# Fitting a minibinder to a helix and loop of Plabr_2117

How can a binder grip a surface where small hydrophobic patches lie among amides and acids that are already well solvated? That was the problem posed by the UPF0235 protein Plabr_2117 from Rubinisphaera, at a site combining a helix with a polar, acidic loop. The structures and the verdicts on binding were all computed, not measured.

Target sequence: MSEASGENAVAIEQTDENGVLLPLRVTPGAKRNAVGGVHDGALKVAVTQIAERGKANQQVLKILAKALGLKKSQLTLVSGETSRNKRIACRDVSAAELLQRISNLPANG

Starting binder: SEEKNVKEVVILLKVNQKQLLKIIERYKKTGDLEEFMRRMMNVMTVYYKIFLNIVKGMSEENRKWAYKQFLKLFKLIAKRIKEAQ

The two are predicted to dock like this:
């Protein structure tokens, strides 16, 4: 599995609107929900929902918000609705703060 | 504000340091130089881009302070790399 989130940085991007764009790599149909690890600059998210677009995307947002200590209303799916490679807009959190929260996720040794 | 940007630099550099130190520790265990260089360059590139965005909103004096803090991080990392050889 992913060796650690500390191996590569998650390639978050700052926007002009004080928002942050967070790239995700999603694994549907996993045995457990999990957030952590990095795949090609994207934060890994595993969800148990098998690849039904709307339901899986809602589960991703819910699990991601919980793991990062954010409100679900702060997260908006910007791209990748039907793709494992998703981009999430995160409002009301700085890039530095988001990176700190990512660094505290348990998937890294 | 200036106070917000200063706090963000402090947080950013702490997280950057934590991640760079983990890469060094992995290199000490694996001896894999190619992996080490690739990961170090990746982390530095991502964090430097974010650093630049924060400091462009700062006064000149606070920008100088911020670059000095980044330099202190670089010196610490260089020392730790030397110790790992």
């Amino acid at each position: 599995m992913s060796e650690a989130s500390g191996e590569n940085a998650v390639a978050i991007e700052q926007t002009d609107e004080n928002g942050v764009l967070l790239p995700l790599r999603v694994t549907p149909g996993a045995k457990r929900n999990a957030v952590g690890g990095v795949h090609d600059g994207a934060l890994k998210v595993a969800v148990t929902q098998i690849a039904e677009r709307g339901k899986a995307n809602q589960q991703v947002l819910k699990i991601l918000a919980k793991a990062l200590g954010l409100k679900k209303s702060q997260l908006t799916l910007v791209s990748g609705e039907t793709s494992r490679n998703k981009r999430i807009a995160c409002r009301d959190v700085s890039a530095a703060e988001l990176l700190q929260r990512i660094s505290n996720l348990p998937a890294n040794g | 504000s200036e106070e917000k940007n200063v706090k963000e630099v402090v947080i950013l550099l702490k997280v950057n340091q934590k991640q760079l130190l983990k890469i060094i520790e992995r290199y000490k265990k694996t001896g894999d130089l190619e992996e080490f260089m690739r990961r170090m360059m990746n982390v530095m590139t991502v964090y430097y881009k974010i650093f630049l965005n924060i400091v462009k909103g700062m006064s000149e004096e606070n920008r100088k302070w911020a670059y000095k803090q980044f330099l202190k991080l670089f010196k610490l990392i260089a020392k730790r790399i030397k110790e790992a050889q």

Each step mutated the reference, meaning the best binder so far, and was judged against it. Residues belong to the binder unless marked as the target's.

## 1. Arg26→Glu + Arg39→Ile + Val46→Ala

Arg26 on helix 1 formed a salt bridge with target Glu3. On helix 2, Arg39 paired with target Glu3 and Glu7, and Val46 rested against target Ala9. The variant ranked far worse and could not be placed reliably. Losing positive charge beside an acidic loop may have hurt, although no mutation was isolated.

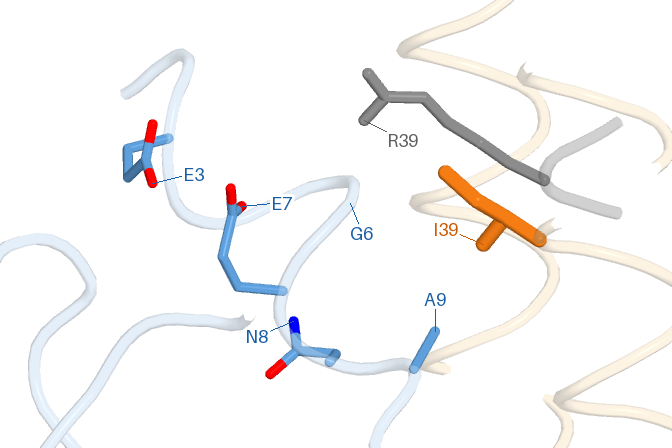
Arg39→Ile near target Glu3 and Glu7, with the old side chain gray, the new one orange and target residues blue. Here and below, any dashes link polar atoms that lie close in one sampled model; some don't hold up in repeat predictions, and the text doesn't count them.

## 2. Val15→Ala

Val15 on helix 1 lay against Leu99 and Gln100 of the target helix. Alanine was predicted to be harmful. The binding geometry became uncertain, suggesting that this particular interface depended on valine's extra methyl groups.

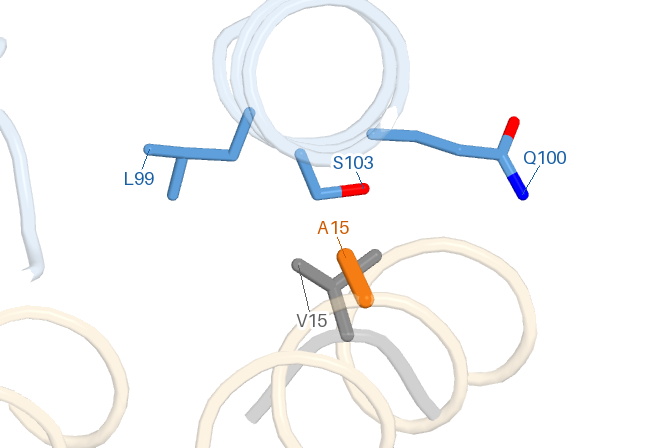
Val15→Ala beside target Leu99, Gln100 and Ser103.

## 3. Arg39→Asn + Asn42→Ala + Val43→Leu

These helix 2 residues faced the target loop. Arg39 paired with target Glu3 and Glu7, Asn42 touched target Asn8 and hydrogen-bonded to the backbone of target Ala9, and Val43 only grazed the loop. The combination ranked better and became the reference.

Asn39 hydrogen-bonded to the backbone of target Glu7, Ala42 made little contact, and Leu43 replaced Val46 against target Ala9. Elsewhere, Lys18 bonded to the backbone of target Ser103, and Ile23 met target Asn8. Redistributing bulk perhaps seated the loop better, but the credit belonged to the set.

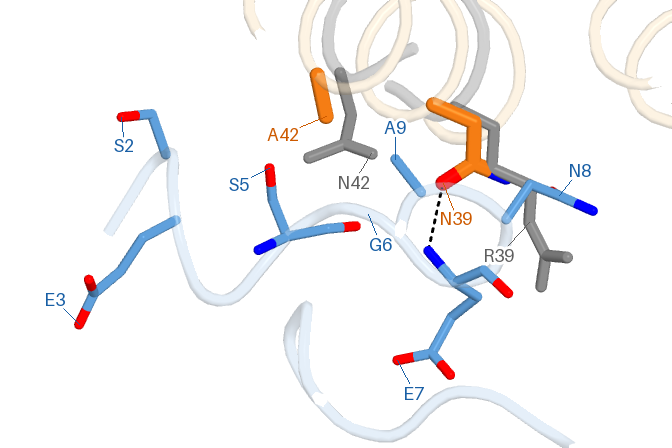
Arg39→Asn and Asn42→Ala near target Glu3, Glu7, Asn8 and Ala9.

## 4. Glu8→Ser

Glu8 on helix 1 hydrogen-bonded to target Ser94, just before the target helix. With serine, the design ranked far worse. Ser8 scarcely reached target Ser94 and Ala96, and Asn39 lost its backbone bond. Serine can form hydrogen bonds, but was probably too short here.

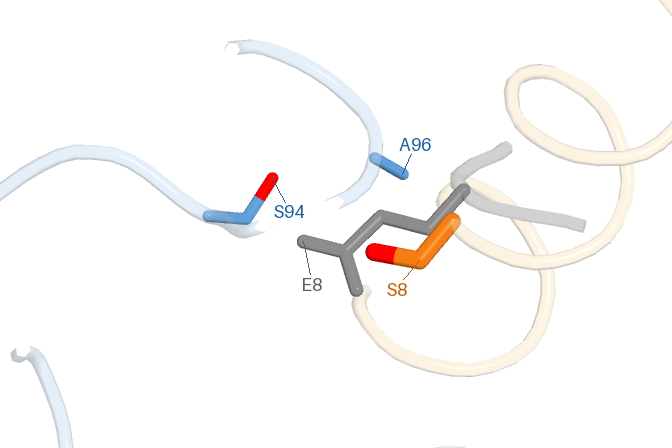
Glu8→Ser opposite target Ser94 and Ala96.

## 5. Ile23→Val

Ile23 on helix 1 leaned on target Asn8. Removing one carbon was predicted to be deleterious. Val23 only brushed that asparagine, which Leu43 now contacted, while Val15 left target Leu99 and Lys18 lost its bond to target Ser103. The trim may have shifted how helix 1 sat in this background.

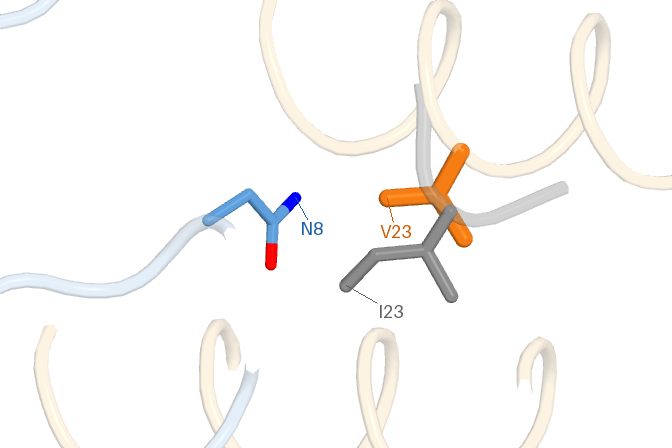
Ile23→Val next to target Asn8.

## 6. Lys22→Ile + Ile23→Met + Arg38→Gln

On helix 1, Lys22 skimmed target Asn8 and Ser103, and Ile23 contacted target Asn8. Arg38 on helix 2 lay against target Ser5. This design ranked far worse. Met23 kept its partner, but Ile22 and Gln38 found no lasting contact. Removing two positive charges near an acidic loop was one possible cause.

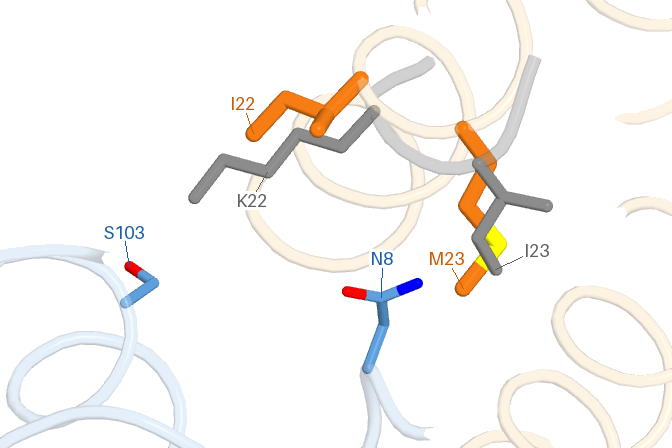
Ile23→Met and Lys22→Ile with target Asn8 and Ser103.

## 7. Glu8→Ser + Arg38→Asn + Leu43→Phe

Glu8 bonded to target Ser94, while Arg38 and Leu43 touched target Ser5 and Ala9, respectively. Together the mutations were predicted to be very harmful, and no dependable binding arrangement emerged. Glu8→Ser had been costly alone and might have sufficed, leaving the other effects unknown.

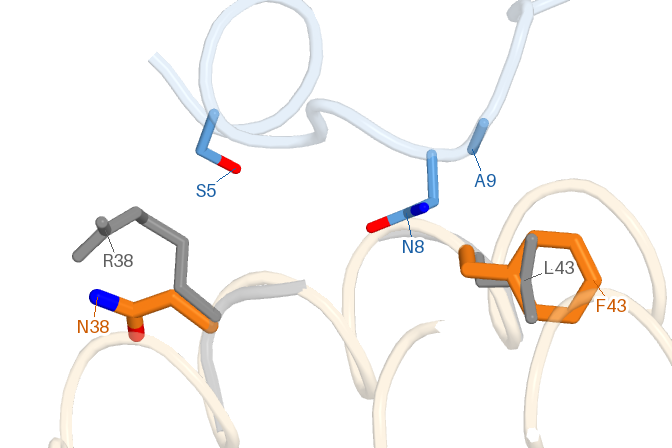
Leu43→Phe and Arg38→Asn, overlaid on the reference's pose, near target Ser5, Asn8 and Ala9.

## 8. Leu12→Phe

Leu12 on helix 1 covered target Ala96. Phenylalanine ranked far worse, leaving the binder's position unresolved. Both side chains are hydrophobic, so the likely problem was shape: a broad, rigid ring may not have fitted against the target helix.

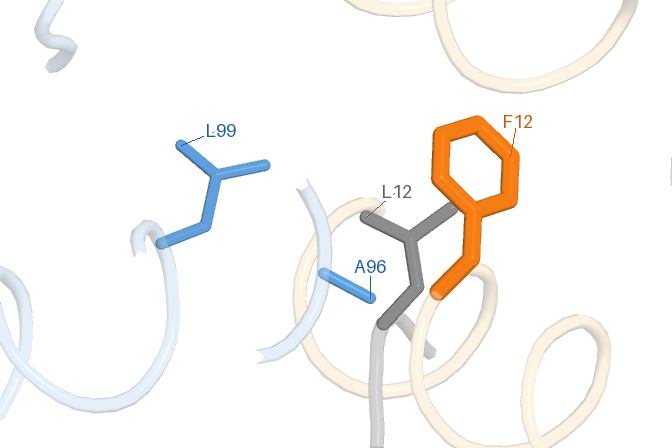
Leu12→Phe beside target Ala96 and Leu99.

## 9. Leu12→Glu + Arg38→Gln + Asn53→Leu

Leu12 met target Ala96, Arg38 met target Ser5, and Asn53 on helix 2 lightly touched target Gln14. The set was predicted to be strongly deleterious. The complex could not be modelled with confidence. Burying a carboxylate against a methyl group would be costly, though the other mutations may have contributed.

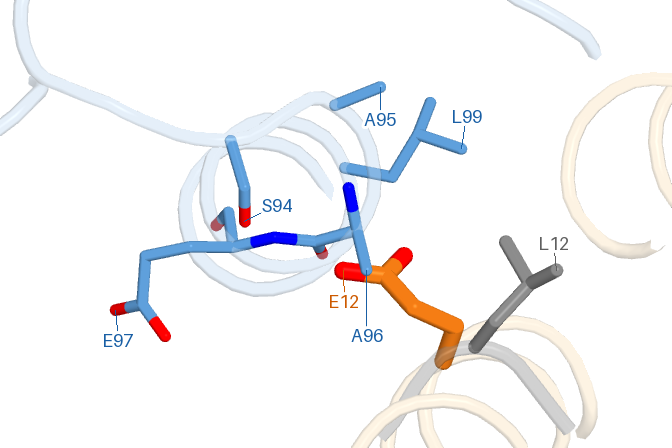
Leu12→Glu, overlaid on the reference's pose, near target Ala96, Glu97 and Leu99.

## 10. Gln19→Ile

Gln19 on helix 1 made only glancing contact with target Asn8. The variant ranked far worse. Ile19 had no consistent partner, and these contacts did not explain so large a loss. Perhaps the position needed a polar, flexible side chain.

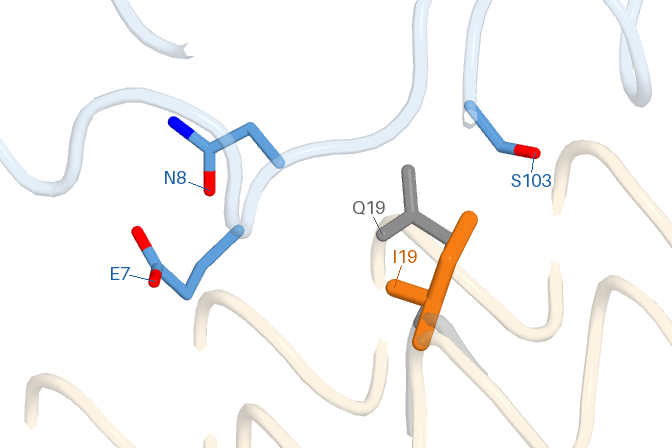
Gln19→Ile near target Glu7, Asn8 and Ser103.

## 11. Tyr47→Val

Tyr47 on helix 2 pressed against target Leu99. Valine was predicted to be harmful. It hardly reached that leucine, and Lys18 lost its bond to target Ser103. Gln19, Glu35 and Val46 gained contacts with target Ser103, Gly6 and Leu99, respectively, but these apparently could not replace the ring's broad surface.

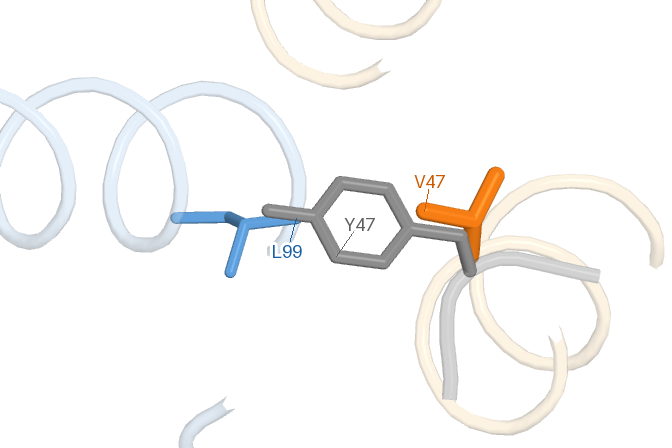
Tyr47→Val facing target Leu99.

## 12. Leu43→Trp

Leu43 sat against Ala9 in the target loop. Tryptophan ranked worse. It contacted target Leu99 instead, while Tyr47 lost that partner and Lys18 lost its bond to target Ser103. The large indole seemed to compete with existing packing.

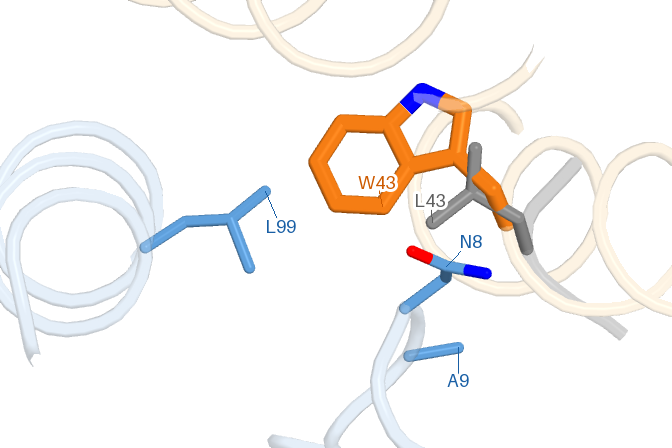
Leu43→Trp among target Asn8, Ala9 and Leu99.

## 13. Ile23→Leu + Arg38→Lys + Leu43→Val

The original residues touched target Asn8, Ser5 and Ala9, respectively. These conservative swaps were predicted to be highly deleterious. Val43 retained its partner, but Leu23 and Lys38 disengaged, and the hydrogen bonds from Glu8 and Asn39 disappeared. Preserving charge and hydrophobicity was apparently insufficient when shapes changed.

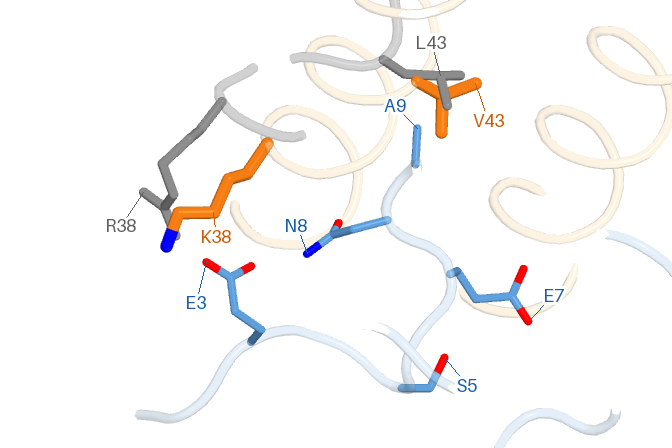
Leu43→Val and Arg38→Lys near target Ser5, Asn8 and Ala9.

## 14. Ile50→Val

Ile50 on helix 2 nestled among target Ile12, Ala95 and Leu99. Valine ranked better and was carried forward in the reference. Of those contacts, it kept only target Ala95, and Val15 also parted from target Leu99. Lost contacts did not explain the gain, though relief of crowding was possible.

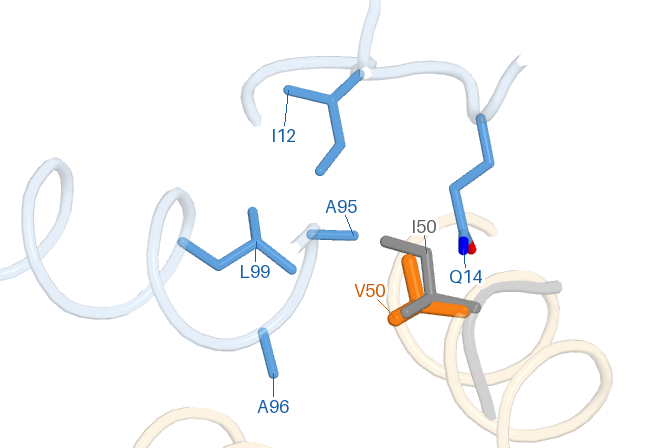
Ile50→Val amid target Ile12, Ala95 and Leu99.

## 15. Tyr47→Gln

Tyr47 still rested on target Leu99. Its replacement ranked far worse. Gln47 made only marginal contact there, although Val15 regained target Leu99 and Val50 reached target Ile12. Together with step 11, this suggested that the leucine needed a large, mostly nonpolar partner.

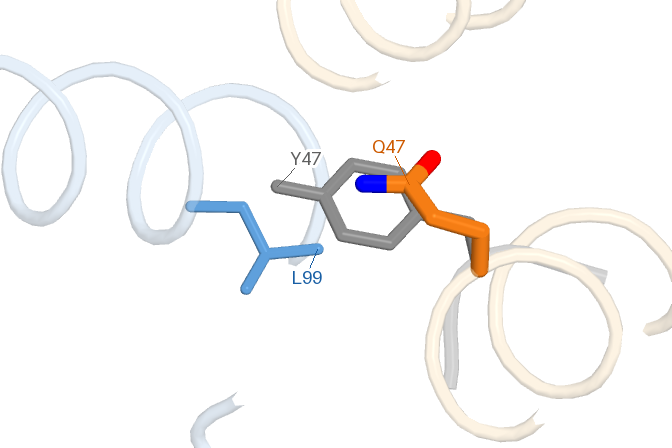
Tyr47→Gln opposite target Leu99.

## 16. Val15→Ala

Val15 now lay against target Gln100, without its original contact to target Leu99. Alanine was predicted to be beneficial, and this variant became the reference. Ala15 kept target Gln100, Lys18 settled against target Ser103, Lys22 bonded to that serine's backbone, and Val50 reached target Leu99.

The same mutation had ranked worse in step 2. Once valine no longer engaged target Leu99, shrinking it may have let the helices approach more closely.

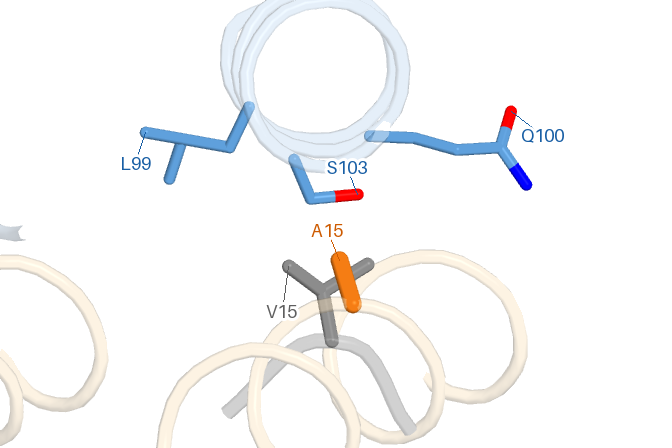
Val15→Ala with target Leu99, Gln100 and Ser103.

## 17. Lys22→Arg + Ile23→Val + Glu35→Lys

Lys22 bonded to the backbone of target Ser103, Ile23 touched target Asn8, and Glu35 on helix 2 sat near the like-charged target Glu7. The combination was predicted to be neutral, so the reference stayed.

Arg22 and Val23 kept their partners, and Lys35 formed a salt bridge with target Glu7. Arg26 also bonded to target Asn8, and Asn39 met target Gly6. Better charge pairing may have offset a cost from Val23, but the effects were not separated.

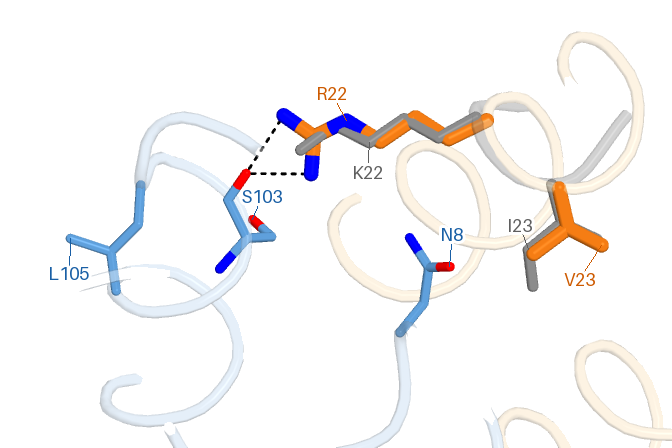
Lys22→Arg and Ile23→Val near target Asn8, Ser103 and Leu105.

## The resulting design and the target's preferences

The best design came from step 16 and carried Val15→Ala + Arg39→Asn + Asn42→Ala + Val43→Leu + Ile50→Val. It ranked far better than the start, with a confidently predicted interface.

Final binder: SEEKNVKEVVILLKANQKQLLKIIERYKKTGDLEEFMRNMMALMTVYYKVFLNIVKGMSEENRKWAYKQFLKLFKLIAKRIKEAQ

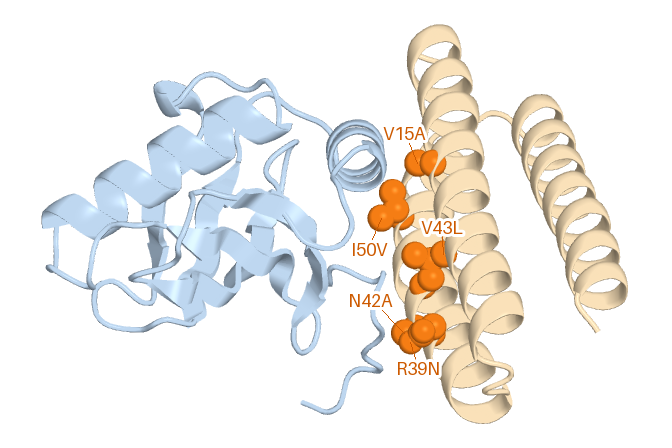
The final complex, with the target pale blue, the binder pale orange and side chains that differ from the start as orange spheres.

The predictions favored closely fitted nonpolar groups along the target helix: Ile11 and Leu12 on target Ala96, Val46 and aromatic Tyr47 on target Leu99, and compact Val50 on target Ala95 and Leu99. Alanine was preferred at position 15 only after other mutations had reshaped the interface. At the loop, aliphatic Ile23 and Leu43 ended up against target Asn8.

Polar groups surrounded this core. Glu8, Lys18 and Asn53 hydrogen-bonded to target Ser94, Asn104 and Gln14, respectively. Gln19 and Lys22 reached the target backbone at Asn8 and Ser103, and Arg26 paired with target Glu7.

The predictions argued against shortening Glu8, trimming Ile23 alone, replacing Gln19 with a branched hydrophobe, putting bulky rings at positions 12 or 43, and removing the ring at position 47.